# Fitting a nanobody to a helix-turn-helix protein

The surface covered by this nanobody was mostly helical: a positively charged lysine and arginine, a short turn with serines, and a nearby stretch mixing hydrophobic side chains with asparagines. It belonged to the target, an HTH psq-type domain-containing protein from Ditylenchus dipsaci. Nothing was measured at the bench; all structures and binding outcomes here were computed.

Target sequence: MSDKIEQNDSDSESNSESQKESQESKSSRKRKAYSIEKKLEAVDYANKYSKSSACKKFGVGRTQIINWVNQEEKLRQEQ

Starting nanobody: QVQLQESGGGLVQSGGSLRLSCAASRNIGFFDTIGWYRQAPGNQRELVASITDDGSTKYVDSVKGRFTISRDIAENTVYLQMNSLNPEDTAVYYCKGDDETIYGTVDYWGKGTQVTVSS

Folding the sequences together gives this model.
Amino acid sequence: MSDKIEQNDSDSESNSESQKESQESKSSRKRKAYSIEKKLEAVDYANKYSKSSACKKFGVGRTQIINWVNQEEKLRQEQ
Amino acid sequence: QVQLQESGGGLVQSGGSLRLSCAASRNIGFFDTIGWYRQAPGNQRELVASITDDGSTKYVDSVKGRFTISRDIAENTVYLQMNSLNPEDTAVYYCKGDDETIYGTVDYWGKGTQVTVSS
């Protein structure tokens, strides 16, 4: 399953994503859709160097890097 | 297996110096934070110094200006340079690395190395 667009709400951290009730992507607005290939590139980088360096290199928040690293197996299956 | 191994402890006279090493079995960037802790008999284990994966450092007040935490990424080792030691620094020193996961933080501890400062 290659979904090249996936919304992500890592904007203004205090945002109240409490409305994520409906559909997965209540994006606030640093919303970027990341392809599976980009997510895996970030995971590989984090595993090789560090999560913080991946955050900096990919412009992605720490919670998101942690989530992608935890999803590595699933992401590789969807590739 | 993630392992941390301390070395460099020993007996030293007051005013002396020691450098502790904490060797990791994998790249130290795996850990979000690596820190040195110490425990004297009868006391709780306390933080001494820590360094994050982005290089930020933190020290307890009693060691500021005397101890320096650093790392050598190529050698997968974190150091604690301890200068101007006094008897109150006598303790077992432990290296700790932690890794933040979606299930919470996982802590990894070394076995400890004894530092004894004689008057």
């Amino acid at each position: 399953m290659s979904d090249k667009i996936e919304q992500n709400d890592s904007d203004s951290e205090s945002n109240s994503e409490s409305q994520k009730e409906s559909q997965e992507s209540k994006s606030s607005r640093k919303r970027k859709a990341y392809s599976i290939e980009k997510k895996l590139e970030a995971v590989d980088y984090a595993n090789k160097y560090s999560k913080s360096s991946a955050c900096k290199k990919f412009g992605v928040g720490r919670t998101q890097i942690i989530n992608w690293v935890n999803q590595e197996e699933k992401l590789r299956q969807e590739q | 297996q993630v392992q941390l191994q301390e070395s460099g402890g020993g007996l030293v006279q007051s005013g002396g110096s020691l450098r502790l090493s904490c060797a990791a079995s994998r790249n130290i960037g795996f850990f979000d934070t690596i820190g040195w802790y110490r425990q004297a008999p009868g006391n709780q284990r306390e933080l001494v110094a820590s360094i994050t994966d982005d290089g930020s450092t933190k020290y307890v007040d009693s060691v500021k200006g005397r101890f320096t935490i650093s790392r050598d990424i190529a050698e997968n080792t974190v150091y604690l340079q301890m200068n101007s030691l006094n008897p109150e620094d006598t303790a077992v020193y432990y290296c700790k690395g932690d890794d933040e996961t979606i299930y919470g933080t996982v802590d990894y501890w070394g076995k400890g190395t004894q530092v004894t400062v004689s008057s």

Numbering runs sequentially along each chain, without an antibody scheme. In the starting model, the binder's D32, D53, D99 and E100 formed salt bridges with target K51, R62 or both, while its I102 rested against a target helix. Each variant was made from, and compared with, the best design so far, called the parent sequence.

Variant 1. On this prediction, N27T, G29D and D53Y would make binding far weaker. In CDR2, D53 had lain against target S50 and S52, hydrogen bonded to the side chain and backbone of S52, and formed a salt bridge with R62. The two CDR1 residues had only grazed the target. The variant could not be placed reliably, plausibly because bulky, neutral tyrosine could not do the aspartate's work, though the other substitutions may have contributed.

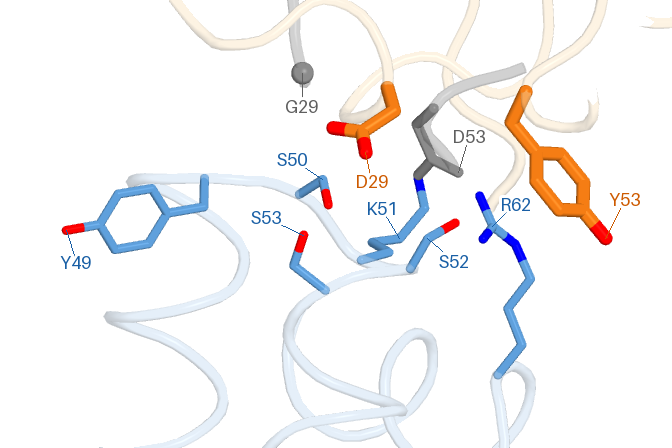
D53Y and G29D near target Y49, S50, S52 and R62, with old side chains in gray, new ones in orange and target residues in blue. These views use one predicted model apiece and draw its polar contacts as dashes; the description keeps to bonds found in a majority of the models.

Variant 2. With D53Y, T101N and I102L, predicted recognition of the target was far poorer. In CDR3, T101 had brushed target I66, and I102 had rested against I66, N67 and N70. No dependable arrangement emerged to show new contacts. The recurrence of D53Y made it a suspect, without isolating it.

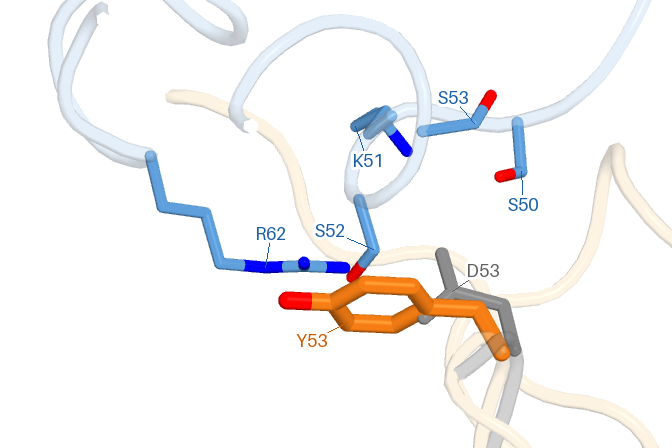
D53Y overlaid on the parent's pose, beside target S50, K51, S52 and R62.

Variant 3. The binder was modified through I102F and Y103D, and its predicted affinity fell. Y103 had made no consistent contact, whereas I102 had sat against target I66, N67 and N70. A phenyl ring may have fitted that helix poorly, or the new charge may have disturbed CDR3; the variant's placement was too uncertain to tell.

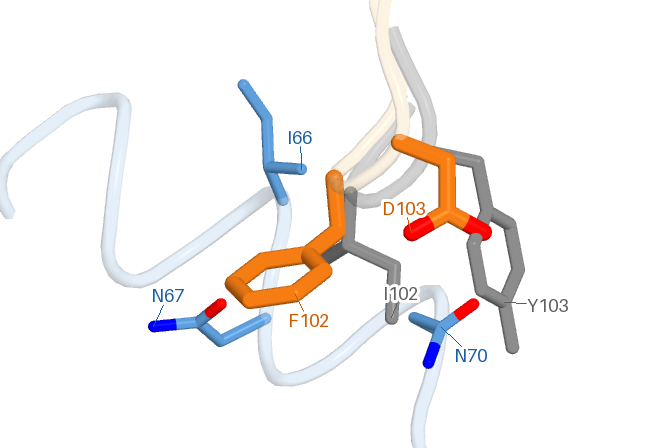
I102F and Y103D overlaid on the parent's pose, with target I66, N67 and N70.

Variant 4. If I had to sum up the prediction for D32E in a word, it'd be worse. From CDR1, D32 had formed salt bridges with both K51 and R62 of the target, and with glutamate the model found no convincing binding position. Glutamate keeps the charge but adds a methylene group, suggesting that reach and geometry mattered here.

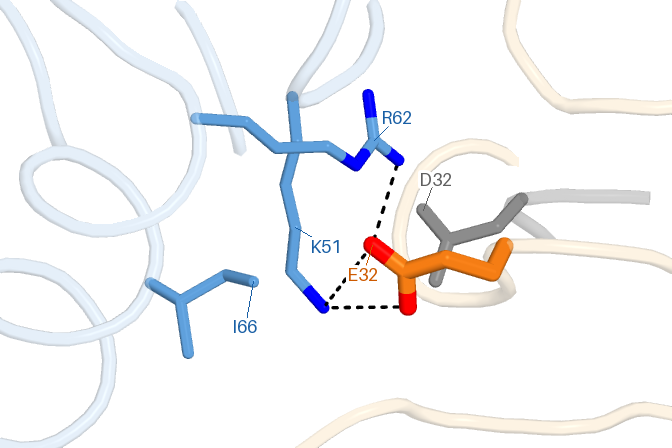
D32E with target K51, R62 and I66.

Variant 5. What D54Y produced was weaker predicted binding. This CDR2 aspartate had only skimmed target S52, and the variant had no trustworthy placement, so contacts did not explain the loss. Removing negative charge near a positive patch was one possible cause.

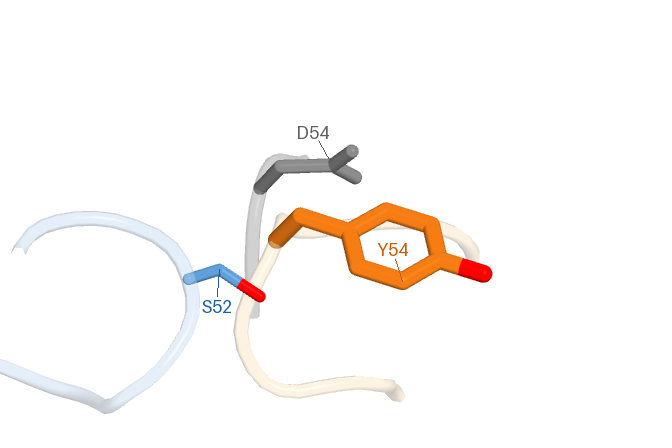
D54Y beside target S52.

Variant 6. According to the model, G29L and D99F would make binding far weaker. In CDR3, D99 had formed a salt bridge with target K51, while G29 in CDR1 had lightly touched target Y49, S50 and K51. The binder's position became uncertain. Either large hydrophobic replacement could have crowded this largely polar area, and losing glycine could also have restricted the loop's shape.

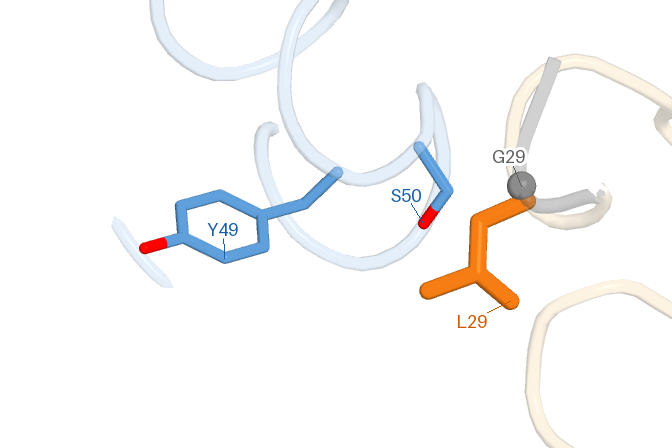
G29L overlaid on the parent's pose, near target Y49 and S50.

Variant 7. In the G29F, F30I and K58N variant, modelled recognition was poorer. G29 and F30 had made only glancing contact around target Y49 and K51, and K58 in CDR2 had no regular partner. No reliable complex was obtained. Every replacement of G29 had accompanied a loss, hinting that glycine suited the loop, although it was never changed alone.

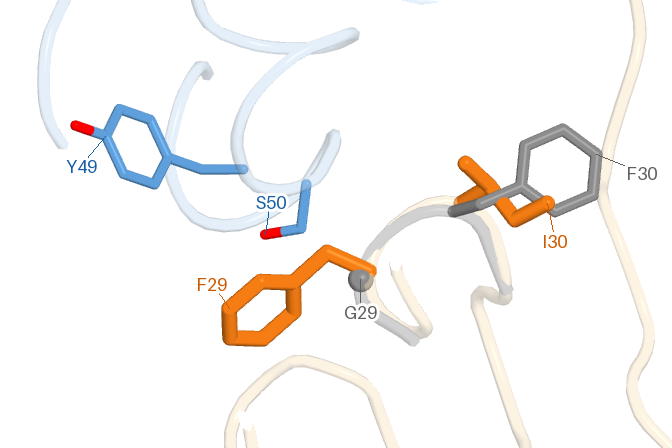
G29F and F30I overlaid on the parent's pose, near target Y49 and S50.

Variant 8. Through T101Y and I102L, CDR3 was altered, and the expected affinity fell. T101 had grazed target I66 and I102 had leaned on the same helix, but their replacements could not be located with confidence. Either tyrosine's bulk or leucine's different branching might have spoiled the fit.

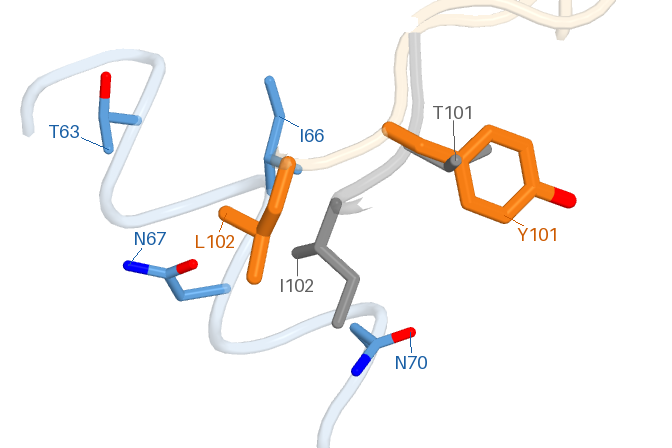
T101Y and I102L overlaid on the parent's pose, with target T63, I66, N67 and N70.

Variant 9. Summed up briefly, the prediction for D53N and Y103T was far worse. Asparagine keeps roughly the shape of aspartate and can hydrogen bond, but cannot form the salt bridge D53 had made with target R62. The variant had no clear docking position. Because Y103 had lacked a steady contact, the lost charge was the likelier explanation.

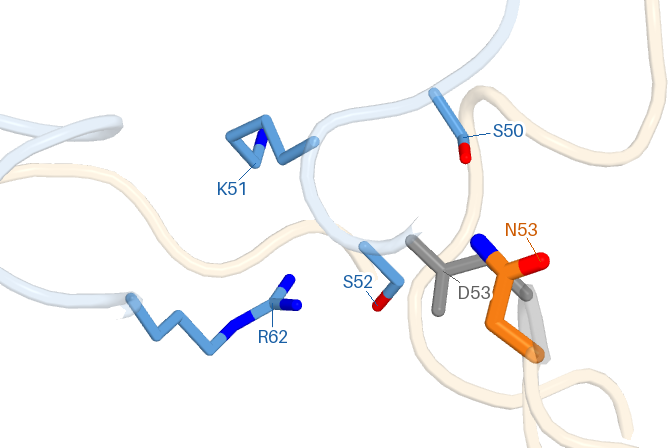
D53N with target S50, K51, S52 and R62.

Variant 10. What I102P produced was tighter predicted binding. Proline lay against target I66, N67 and N70, just as isoleucine had, so the partners alone did not explain the gain. Its compact ring restricts the backbone and may have held CDR3 in a shape suited to the helix. This variant replaced the starting design as the parent sequence.

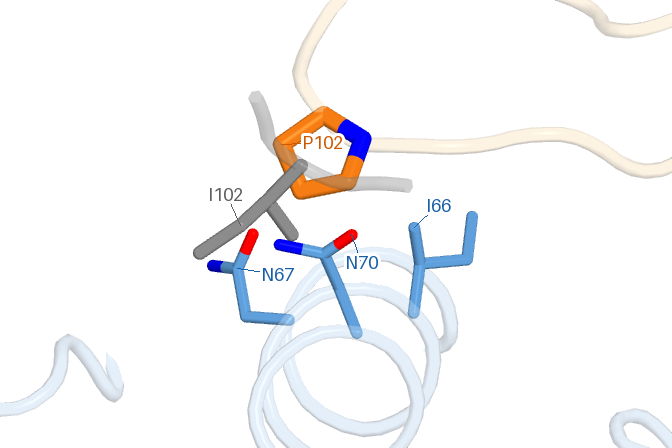
I102P against target I66, N67 and N70.

Variant 11. On this prediction, F30I and D107P would make binding stronger. Where F30 had only brushed target K51, I30 nestled against K51 and V69 and hydrogen bonded to K51 through its own backbone. Binder D53 also gained a hydrogen bond to the backbone of K51. Position 107 in CDR3 had no lasting contact before or after. Isoleucine meeting a hydrophobic valine was an appealing explanation, but F30I had also appeared in the poorer variant 7, and proline could have helped indirectly. Both substitutions were carried forward.

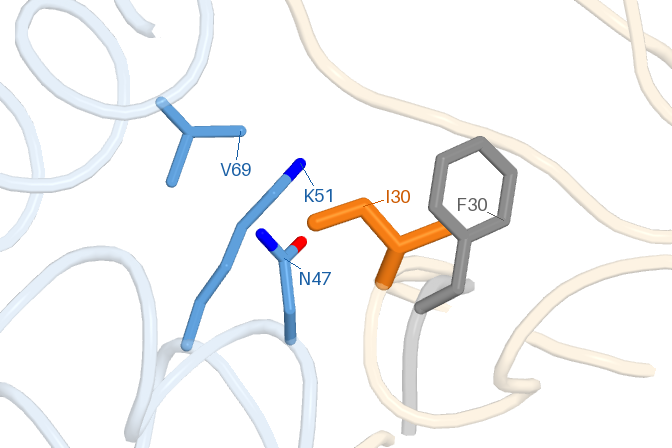
F30I with target N47, K51 and V69.

Variant 12. In the R26S and D53Q variant, computed recognition was far poorer. R26 in CDR1 had merely skimmed target N47, whereas D53 had held hydrogen bonds to target K51 and S52 and the salt bridge to R62. The model could not settle on a placement. Glutamine is longer and neutral, so the result again suggested a need for aspartate.

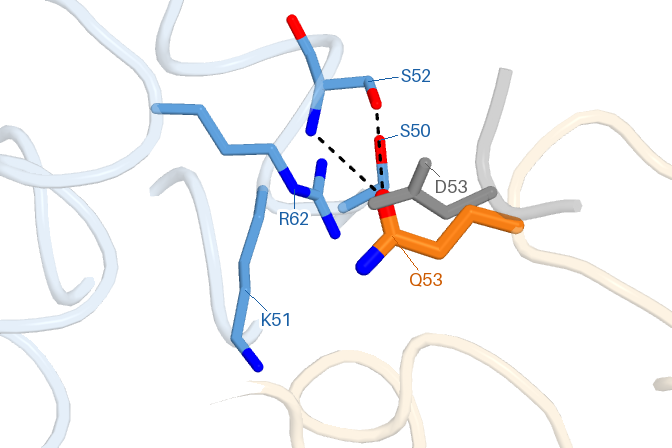
D53Q with target S50, K51, S52 and R62.

Variant 13. The binder was changed through F31I, K58N and D99S, and its predicted affinity rose. Positions 31 and 58 had no consistent contact in either form, and S99 gave up the salt bridge with target K51 for a faint touch. Binder I30 gained contact with target N47, while N27 lost its hydrogen bond to the N47 backbone and its contact with target K48, and D53 lost its packing against target S52. These contacts did not explain the improvement, but the D99 salt bridge was evidently dispensable in this setting. All three substitutions joined the parent sequence.

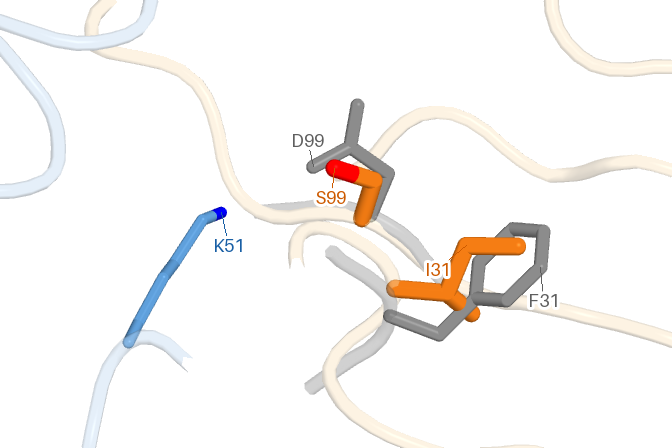
D99S and F31I with target K51.

Variant 14. In a word, the prediction for P102L was worse. Leucine met the same target residues, I66, N67 and N70. Proline had now outperformed both isoleucine and leucine in single substitutions, supporting the idea that loop shape or compactness mattered more here than hydrophobic bulk.

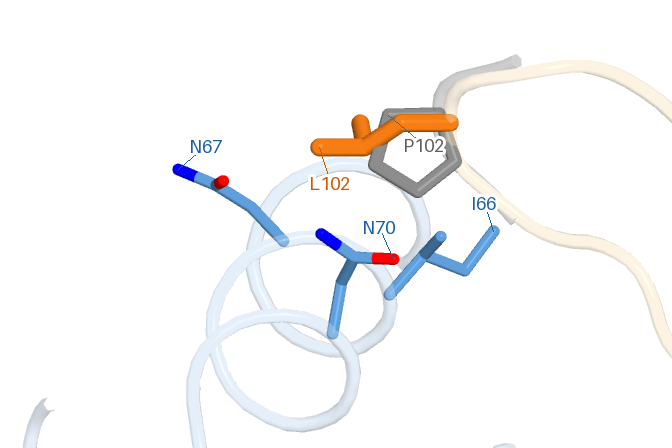
P102L against target I66, N67 and N70.

Variant 15. What I30V and D32S produced was weaker modelled binding. V30 kept isoleucine's contacts and added target A46. S32 made a hydrogen bond to target K51 in place of the salt bridges to K51 and R62. Elsewhere, binder E100 traded its backbone hydrogen bond to K51 for a salt bridge, N27 regained its bond to the target N47 backbone, and D53 lost its packing against target S50. Losing the charge at 32 seemed the likeliest cause, though it was not isolated.

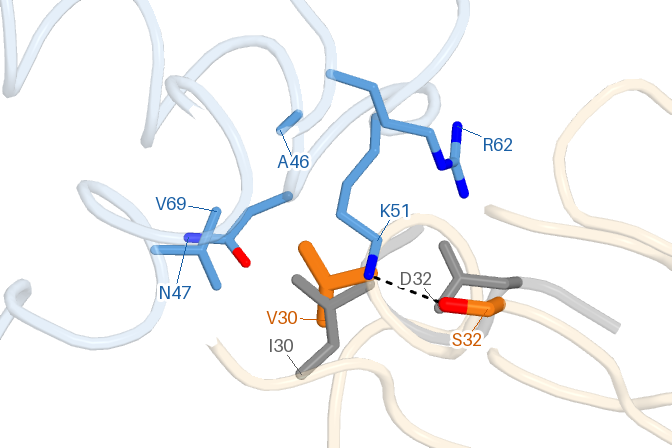
I30V and D32S with target A46, N47, K51, R62 and V69.

Variant 16. By this prediction, N27S, D54Q and S99F would make binding far weaker. N27 had rested on target N47, while D54 and S99 had grazed target S52 and K51 respectively. No credible bound arrangement emerged. Phenylalanine at 99 had twice accompanied a large loss, whereas serine had accompanied a gain, suggesting limited room beside K51.

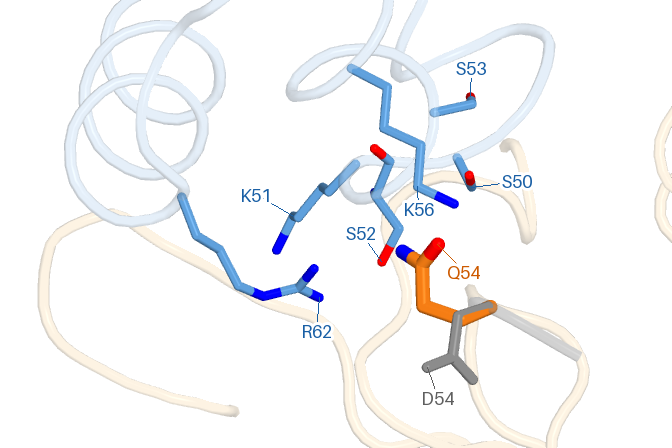
D54Q overlaid on the parent's pose, near target S52, S53, K56 and R62.

The best design was variant 13, carrying F30I, F31I, K58N, D99S, I102P and D107P. It was predicted to be far better than the start, although its modelled interface was only moderately confident.

Final sequence: QVQLQESGGGLVQSGGSLRLSCAASRNIGIIDTIGWYRQAPGNQRELVASITDDGSTNYVDSVKGRFTISRDIAENTVYLQMNSLNPEDTAVYYCKGDSETPYGTVPYWGKGTQVTVSS

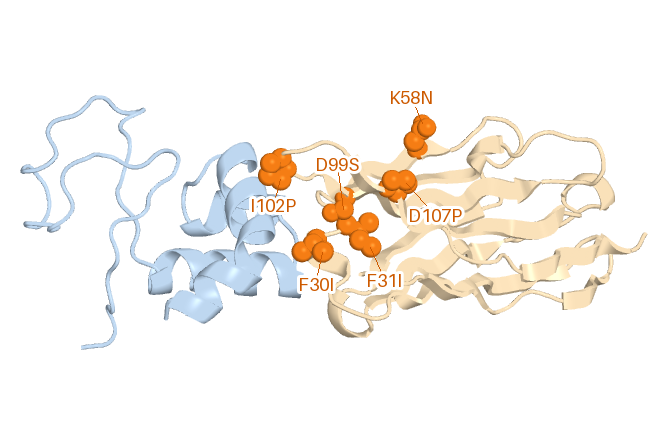
The whole final complex, with the target in pale blue, the binder in pale orange and side chains that differ from the start as orange spheres.

Against this target, the predictions favored short acidic side chains at binder positions 32 and 53, with D32 bridging target K51 and R62, and D53 pairing with R62 while hydrogen bonding to K51 and S52. They favored proline at 102 against target I66, N67 and N70 and, less certainly, a branched hydrophobic residue at 30 against target N47 and V69. Binder E100 on target K51 and I66, N27 on N47, and framework I73 on Y49 completed the interface.

The predictions argued against neutralizing either key aspartate, lengthening the one at 32, or putting leucine at 102. They also favored keeping D54 and, on evidence from combined substitutions only, keeping positions 29 and 99 small and free of bulky hydrophobic side chains.